Target, a bacterial acylphosphatase: MAERSRLRAVVRGRVQGVGFRDFVWRRARFLGVVGYVRNLPDGRSVEVVAEGEREMLAQLLEYLQEGPRGARVDGLDVEWSEPTDRYTSFDIVL

Starting design, an 88-residue minibinder: MSPVALLTSKNDGEQAIRALKVLILPAKRGMGVTVKYEGPNVIMNFKLSPKGNLEIVVKTKTKKERSYLNIKEARELAELLKRAVAAQ

The predicted pose of the binder on its target:
Amino acid sequence: MAERSRLRAVVRGRVQGVGFRDFVWRRARFLGVVGYVRNLPDGRSVEVVAEGEREMLAQLLEYLQEGPRGARVDGLDVEWSEPTDRYTSFDIVL
Amino acid sequence: MSPVALLTSKNDGEQAIRALKVLILPAKRGMGVTVKYEGPNVIMNFKLSPKGNLEIVVKTKTKKERSYLNIKEARELAELLKRAVAAQ
């Protein structure tokens, strides 16, 4: 029985303008999770919301802590909750 | 009382283990990390400071417990929880 969950992560640091959203999008699709990634208006953070199998979400979270080359992750805020089941794909959102 | 004593289900125990695993990863040095889990019966908040101090807060409808750990203690707690969950 694969457990499904919802992950919301806010990644803080030098994470905008370094290819972070594309990095996340490619990995989320490979892992088979759905949701979105976007830059937050503060200029310093990226928000990721993902739903899918808990183990795949845990792997995504490991990728978020690393980020692409050129990024520096200074902090990470993570929330696990019940899935909303409202996503059908993983998208970059503006 | 320890905040983890408020966890009564295998699923909540597994979520606590996952939170602790995120917080004790080697890539976490100097990084502030928070993990929140909102389940049907419990809310858990884990906060790791850049200096390696961990605060755990667990709330149910009627109770709230708080504890402070260093990274070594957090690793030991994660192992204890893994064994307790596996024995069920």
């Amino acid at each position: 029985m694969a457990e499904r969950s919802r992950l919301r992560a806010v990644v803080r640091g030098r994470v905008q303008g370094v290819g972070f959203r594309d990095f996340v999008w490619r990995r989320a699709r490979f892992l088979g999770v759905v949701g979105y990634v976007r830059n937050l208006p503060d200029g310093r953070s990226v928000e990721v919301v993902a739903e899918g199998e808990r183990e795949m979400l845990a792997q995504l979270l490991e990728y978020l802590q690393e980020g692409p080359r050129g990024a520096r992750v200074d902090g990470l805020d993570v929330e696990w909750s019940e899935p909303t089941d409202r996503y059908t794909s993983f998208d970059i959102v503006l | 009382m320890s905040p983890v004593a408020l966890l009564t289900s295998k699923n909540d125990g597994e979520q606590a283990i996952r939170a602790l695993k995120v917080l004790i990863l080697p890539a976490k040095r100097g990084m502030g990390v928070t993990v929140k889990y909102e389940g049907p019966n419990v809310i858990m908040n884990f906060k790791l400071s850049p200096k390696g101090n961990l605060e755990i807060v667990v709330k149910t409808k009627t109770k709230k417990e708080r504890s402070y750990l260093n990274i070594k203690e957090a690793r030991e707690l994660a192992e204890l929880l893994k064994r307790a969950v596996a024995a069920q």

The site on the target consisted of an exposed strand edge and the helix beside it. The binder's first strand paired with that edge, with G32, T34 and K36 making backbone hydrogen bonds to target L76, V78 and W80. In the preceding loop, binder M31 lay against target V73, D74 and G75. The binder's first helix ran along the target helix, meeting R54, E55, L61 and E62.

All structures were computed, and computation, not measurement, also decided whether a change strengthened binding, weakened it or left it alone. Each mutant was built on and compared with the template, meaning the best design up to that point.

## Mutant 1: E14D

E14D was about level with the starting design by the score and was not kept. Binder E14 sat in the first helix near the like charge of target E3, while the shorter aspartate had no lasting contact. Any relief of repulsion apparently mattered little.

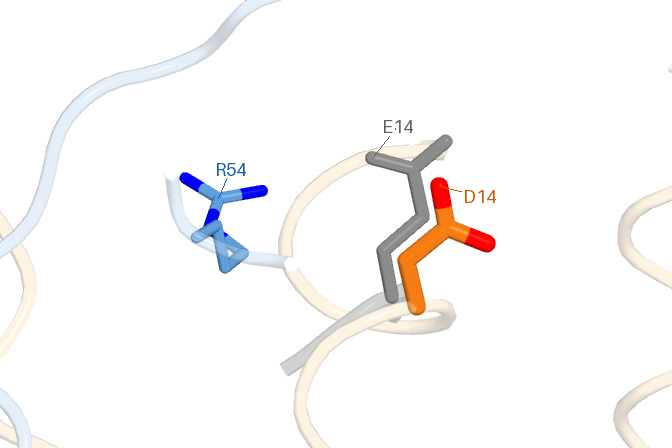
E14D near target R54, with the old side chain in gray, the new one in orange and the target's residues in blue. These views use one predicted model apiece and draw its polar contacts as dashes; a bond that most other predictions lack is treated as absent in the text.

## Mutant 2: N11E and T34K

Together, N11E and T34K left the score essentially unchanged, so the template stayed. Binder position 11, in the first helix, lost its hydrogen bond to target R54 and brought a negative charge near target E3 and E82. Binder K34 preserved the strand pairing but rested against target D77 instead of hydrogen bonding to it. Binder R29 gained a hydrogen bond to the backbone of target Q65, so gains and losses may have cancelled.

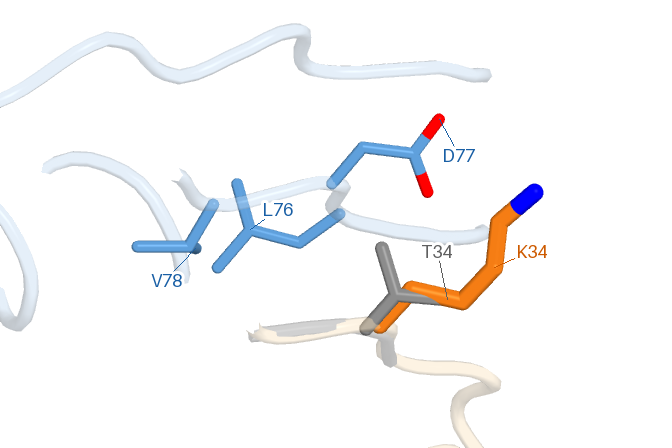
T34K with target L76, D77 and V78.

## Mutant 3: K36L

The strand substitution K36L was far inferior by the score and was discarded. Binder K36 had paired with target V78 and W80, whereas the mutant could not be placed reliably on the target. Leucine can form the same backbone bonds, so the contacts did not explain the result.

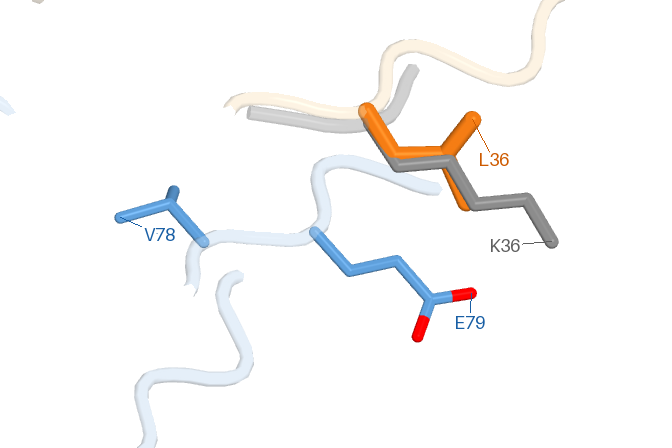
K36L beside target V78 and E79.

## Mutant 4: R18L and L25S

The mutant carrying R18L and L25S, both in the first helix, was far superior by the score and became the template. Binder R18 had formed a salt bridge with target E55 while pressing against the like charge of target R54. Leucine instead nestled among target R54, A58 and W80, probably trading repulsion for nonpolar packing. L25S gave up a contact with target E62, and the backbone of binder G32 gained a hydrogen bond to target R12. This comparison could not divide the credit between the substitutions.

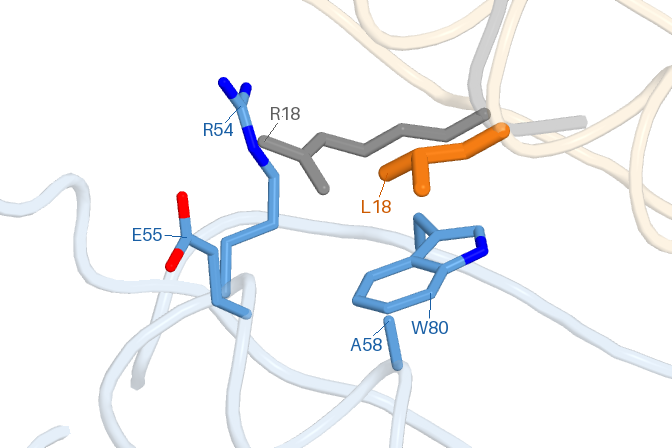
R18L among target R54, E55, A58 and W80.

## Mutant 5: P3E and M31L

Two loop substitutions, P3E and M31L, gave a design inferior by the score, and neither was retained. Binder position 3 had no persistent contact in either form. Binder L31 touched target Q65, V73 and D74 but no longer G75. Binder S25 and P26 replaced K28 against target Q65, and the bond from binder G32 to target R12 disappeared. The contacts pointed toward position 31 without isolating it.

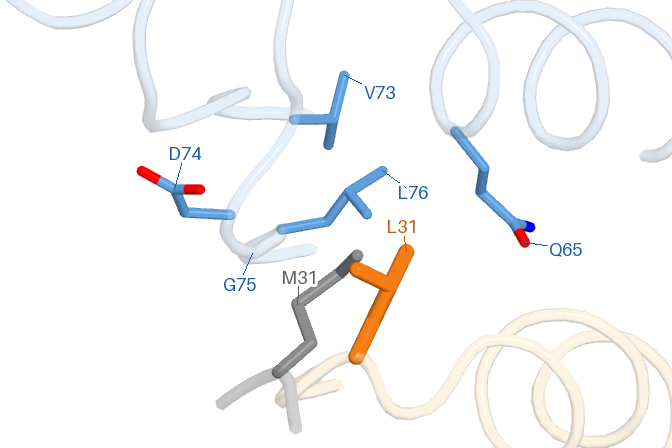
M31L with target Q65, V73, D74, G75 and L76.

## Mutant 6: K28R and Y37M

By the score, K28R with Y37M was inferior, and the template stood. In the binder helix, R28 kept lysine's hydrogen bond and packing with target Q65 and added a salt bridge to target E62. In the binder strand, M37 met target W80 as tyrosine had. Methionine may have been a poorer partner for tryptophan than an aromatic ring, although either substitution could have been responsible. An extra salt bridge did not guarantee a gain.

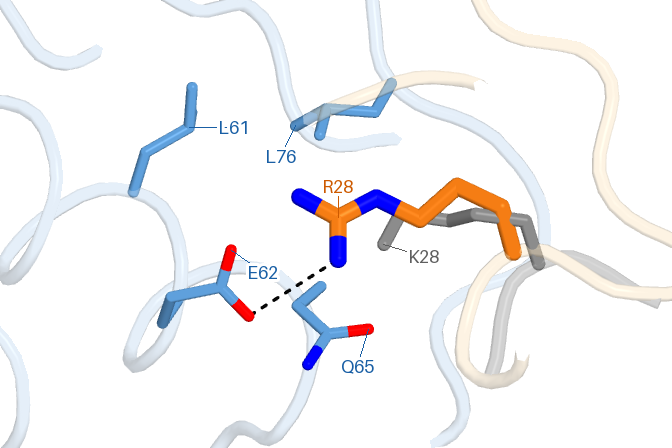
K28R near target L61, E62, Q65 and L76.

## Mutant 7: N11R and T34Y

Combining N11R with T34Y proved far inferior by the score, and both were dropped. Binder R11 only grazed target E3 and R54, losing asparagine's hydrogen bond to the latter. Binder Y34 maintained the strand pairing but replaced the hydrogen bond to target D77 with simple packing. Mutant 2 had lost both bonds with little effect on the earlier template, so the cause here may have been a positive charge near R54, tyrosine's bulk or the different background.

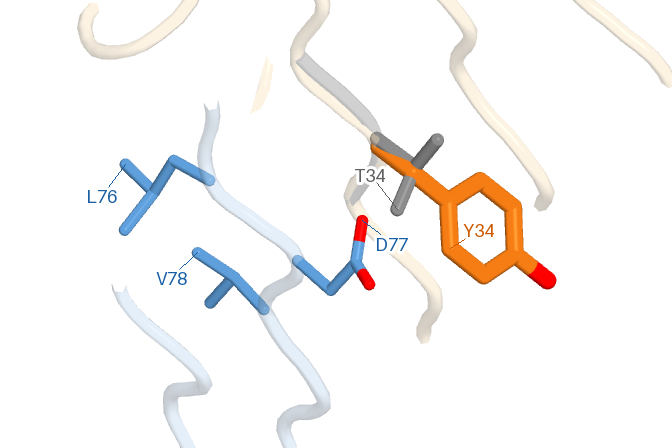
T34Y with target L76, D77 and V78.

## Mutant 8: Q15A and M31L

Q15A plus M31L was inferior by a wide margin in the score and went no further. In the binder helix, Q15 had brushed target S5, R54 and W80, and alanine lost even those contacts. Binder L31 again missed target G75, while binder G32 and V33 lost their contacts with target R12 and L76, respectively. Loosening two parts of the interface at once might explain the size of the fall.

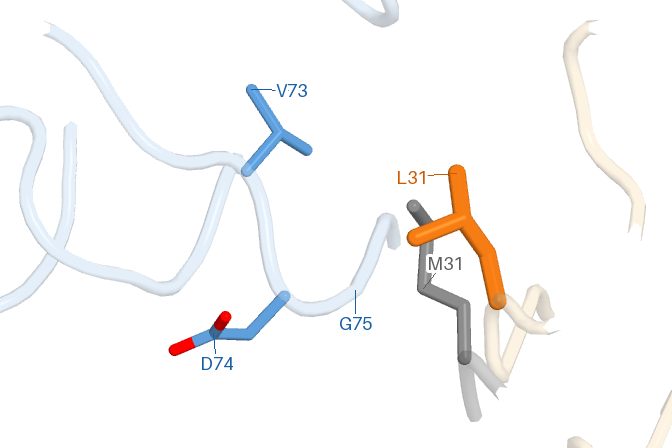
M31L beside target V73, D74 and G75.

## Mutant 9: M31L

On its own, M31L was inferior by the score, so methionine stayed. Leucine held on to target V73 and D74 but not G75. Binder G32 again lost its bond to target R12, and binder K28 left target Q65 as P26 moved against it. This isolated a cost at position 31: the long, flexible methionine probably lay along the target strand in a way that the shorter, branched leucine could not.

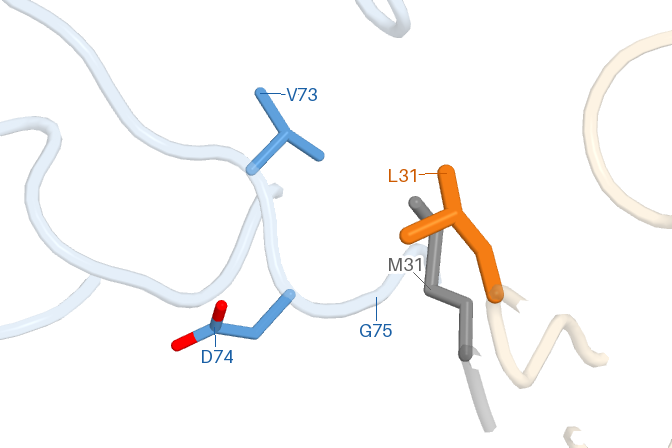
M31L and target residues V73, D74 and G75.

## Mutant 10: L18Q and K28R

The score placed the helix pair L18Q and K28R as far inferior, and the template was retained. Binder Q18 made only glancing contact with target R54 and A58 and none with W80. Binder R28 preserved the contacts with target Q65, this time without a salt bridge. Lost nonpolar packing at position 18 was a plausible cause, but K28R, present in both this mutant and mutant 6, could have contributed.

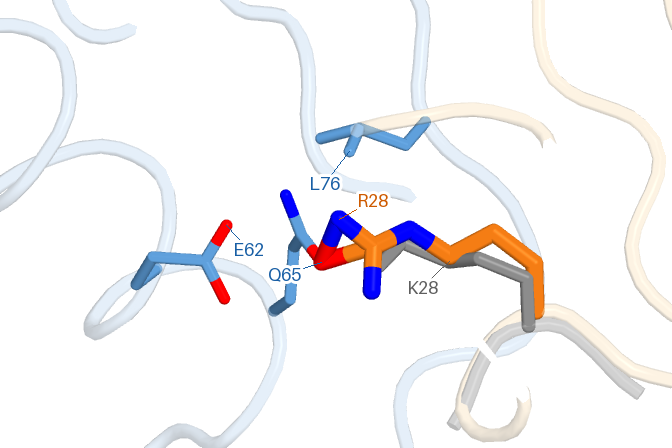
K28R with target E62, Q65 and L76.

## Mutant 11: K21F

K21F, in the first helix, was inferior by the score and was set aside. Binder K21 had lightly touched target E62, whereas phenylalanine found no stable partner. The substitution may have removed a weak attraction to the acidic target residue while adding a ring with nowhere to pack.

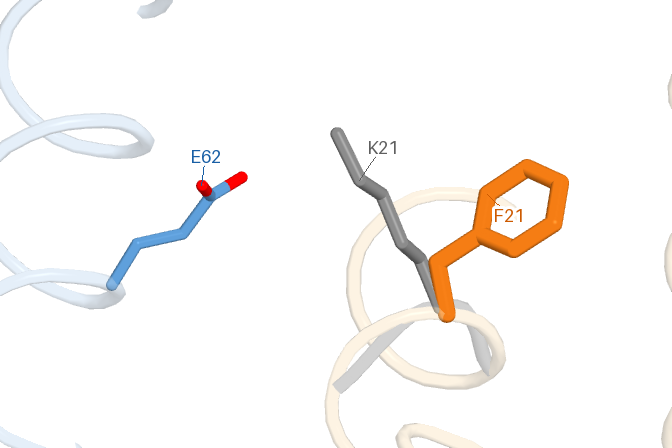
K21F near target E62.

## Mutant 12: T34V

With T34V, the design was far inferior by the score, and threonine remained. Binder T34 had paired with target L76 and V78 and hydrogen bonded to D77; the mutant yielded no trustworthy model of the complex. Valine has nearly threonine's shape but lacks its hydroxyl, suggesting that a wholly nonpolar side chain suited D77 poorly. The hydrogen bond alone was an incomplete explanation, since lysine had been tolerated without it in mutant 2.

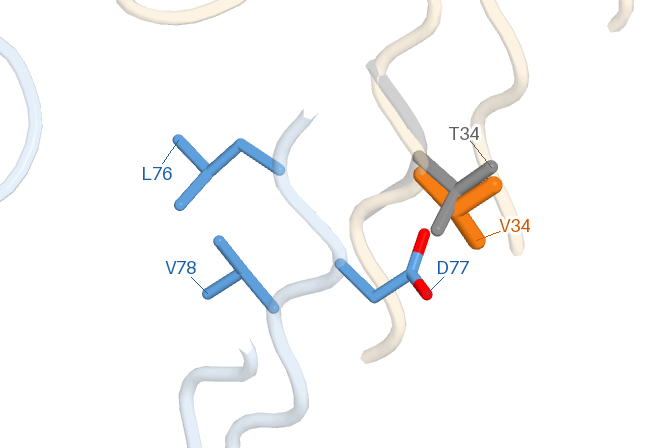
T34V beside target L76, D77 and V78.

## Mutant 13: E14K and M31L

E14K together with M31L came out far inferior by the score and was not carried forward. In this template, binder E14 formed a salt bridge with target R54, whereas lysine merely skimmed target E3 and R54. The losses seen with M31L alone also recurred. Because that single substitution had cost less, the charge reversal probably added a penalty. The neutral result for E14D was compatible with this, since it had preserved the charge in a design lacking the bridge.

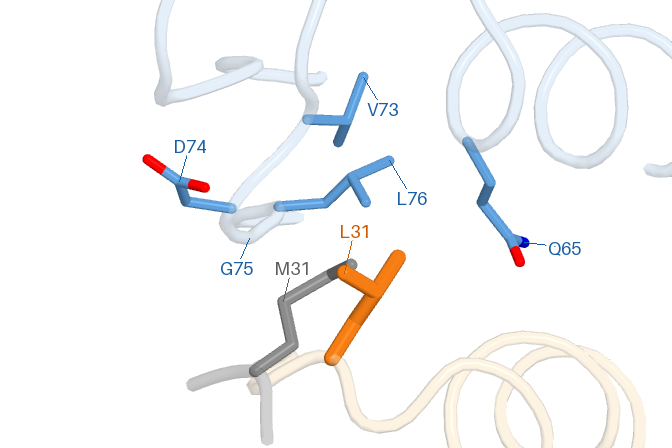
M31L among target Q65, V73, D74, G75 and L76.

## Mutant 14: L18E

The single substitution L18E was inferior by the score, leaving leucine in place. Binder L18 had packed against target R54, A58 and W80, but glutamate scarcely reached R54 and formed no salt bridge. Taken with the arginine and glutamine variants, this suggested that position 18 needed nonpolar packing more than a complementary charge. A target arginine offers a hydrocarbon stem as well as a charged tip.

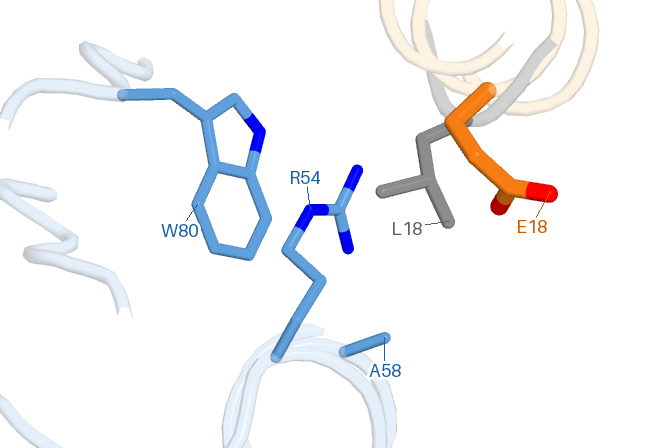
L18E with target R54, A58 and W80.

## Mutant 15: Q15H

Q15H was comparable to the template by the score and was not adopted. Histidine settled against target R54 and W80, where binder Q15 had made only marginal contact. Closer contact in the model did not bring an evident gain in predicted binding.

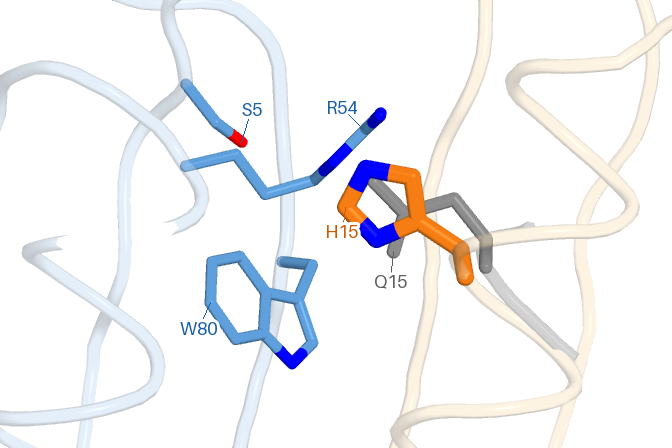
Q15H near target S5, R54 and W80.

## Mutant 16: A19I

A19I, in the first helix, was far superior by the score and gave the next template. Binder A19 had made no consistent contact, while the larger isoleucine reached target W80. Along the same helix, binder L18 gained packing with target E55, V22 with target A58, and N11 a backbone hydrogen bond to target R54. Covering the tryptophan ring with a nonpolar side chain probably helped seat the helix. The bond from binder G32 to target R12 vanished here too, so its loss did not by itself mark a poorer design.

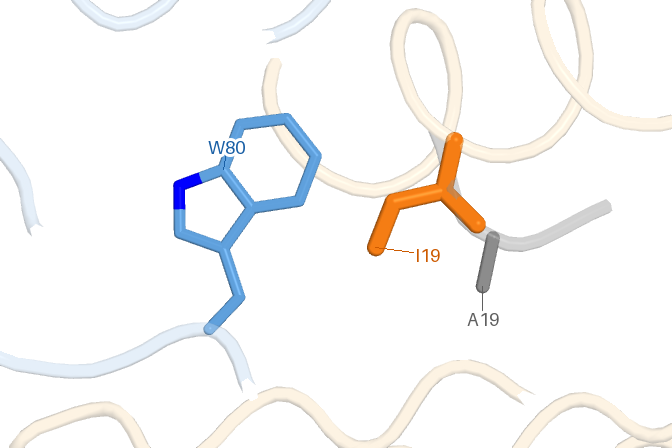
A19I beside target W80.

## Mutant 17: P26A

By the score P26A was superior, and it was kept. Binder P26, within the first helix, had no regular contact, whereas A26 made a backbone hydrogen bond to target Q65. Binder S25 gained a hydrogen bond to target E62, and binder R29 lay against target Q65 and E66. In exchange, binder K28 lost its hydrogen bond to Q65 and M31 its contact with target D74. Proline lacks an amide hydrogen and distorts helices, so alanine may have let this end of the helix fit more closely.

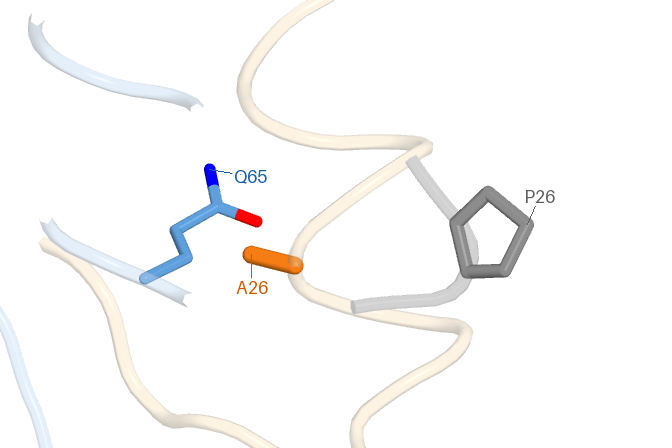
P26A near target Q65, with the old binder superimposed on the new pose.

## The best design

The best design carried R18L, A19I, L25S and P26A. It was far superior to the starting design by the score, and its interface was predicted with confidence.

Its sequence: MSPVALLTSKNDGEQAILILKVLISAAKRGMGVTVKYEGPNVIMNFKLSPKGNLEIVVKTKTKKERSYLNIKEARELAELLKRAVAAQ

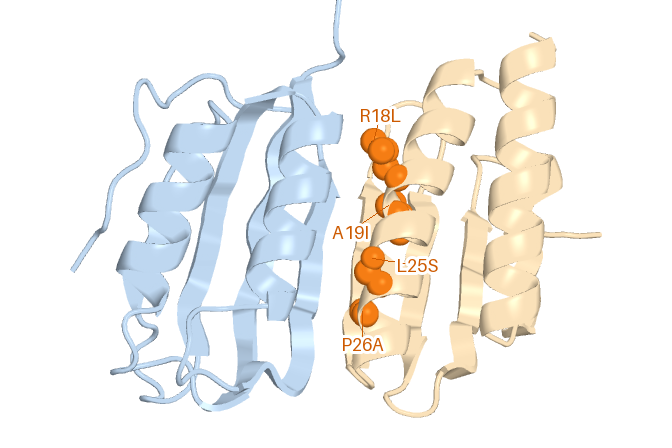
The whole final complex, with the target in pale blue, the binder in pale orange and the side chains that differ from the start as orange spheres.

## What the target wanted

The predictions favored a binder strand paired with the target's edge, with the backbones of binder G32, T34, K36 and E38 bonded to target L76, V78 and W80. Side chains mattered even here. Threonine at 34 suited target D77, lysine at 36 was preferred to leucine, and methionine was preferred to leucine at loop position 31.

On the binder helix, they favored aliphatic side chains at 18 and 19, covering target R54, A58 and W80. Binder V22 and Y37 extended this packing, although neither was tested alone. Polar residues bordered the patch, with binder N11 and the acidic E14 engaging target R54, and alanine was preferred to proline at 26, beside target Q65.

The predictions argued against glutamate at binder position 18, phenylalanine at 21, valine at 34 and leucine at 31 or 36. Less certainly, because the evidence came from paired substitutions, they disfavored positive charges at 11 and 14, near target R54. Added hydrophobicity appeared to improve predicted binding where it met a nonpolar surface such as target W80, and to weaken it beside the acidic target residues E62 and D77.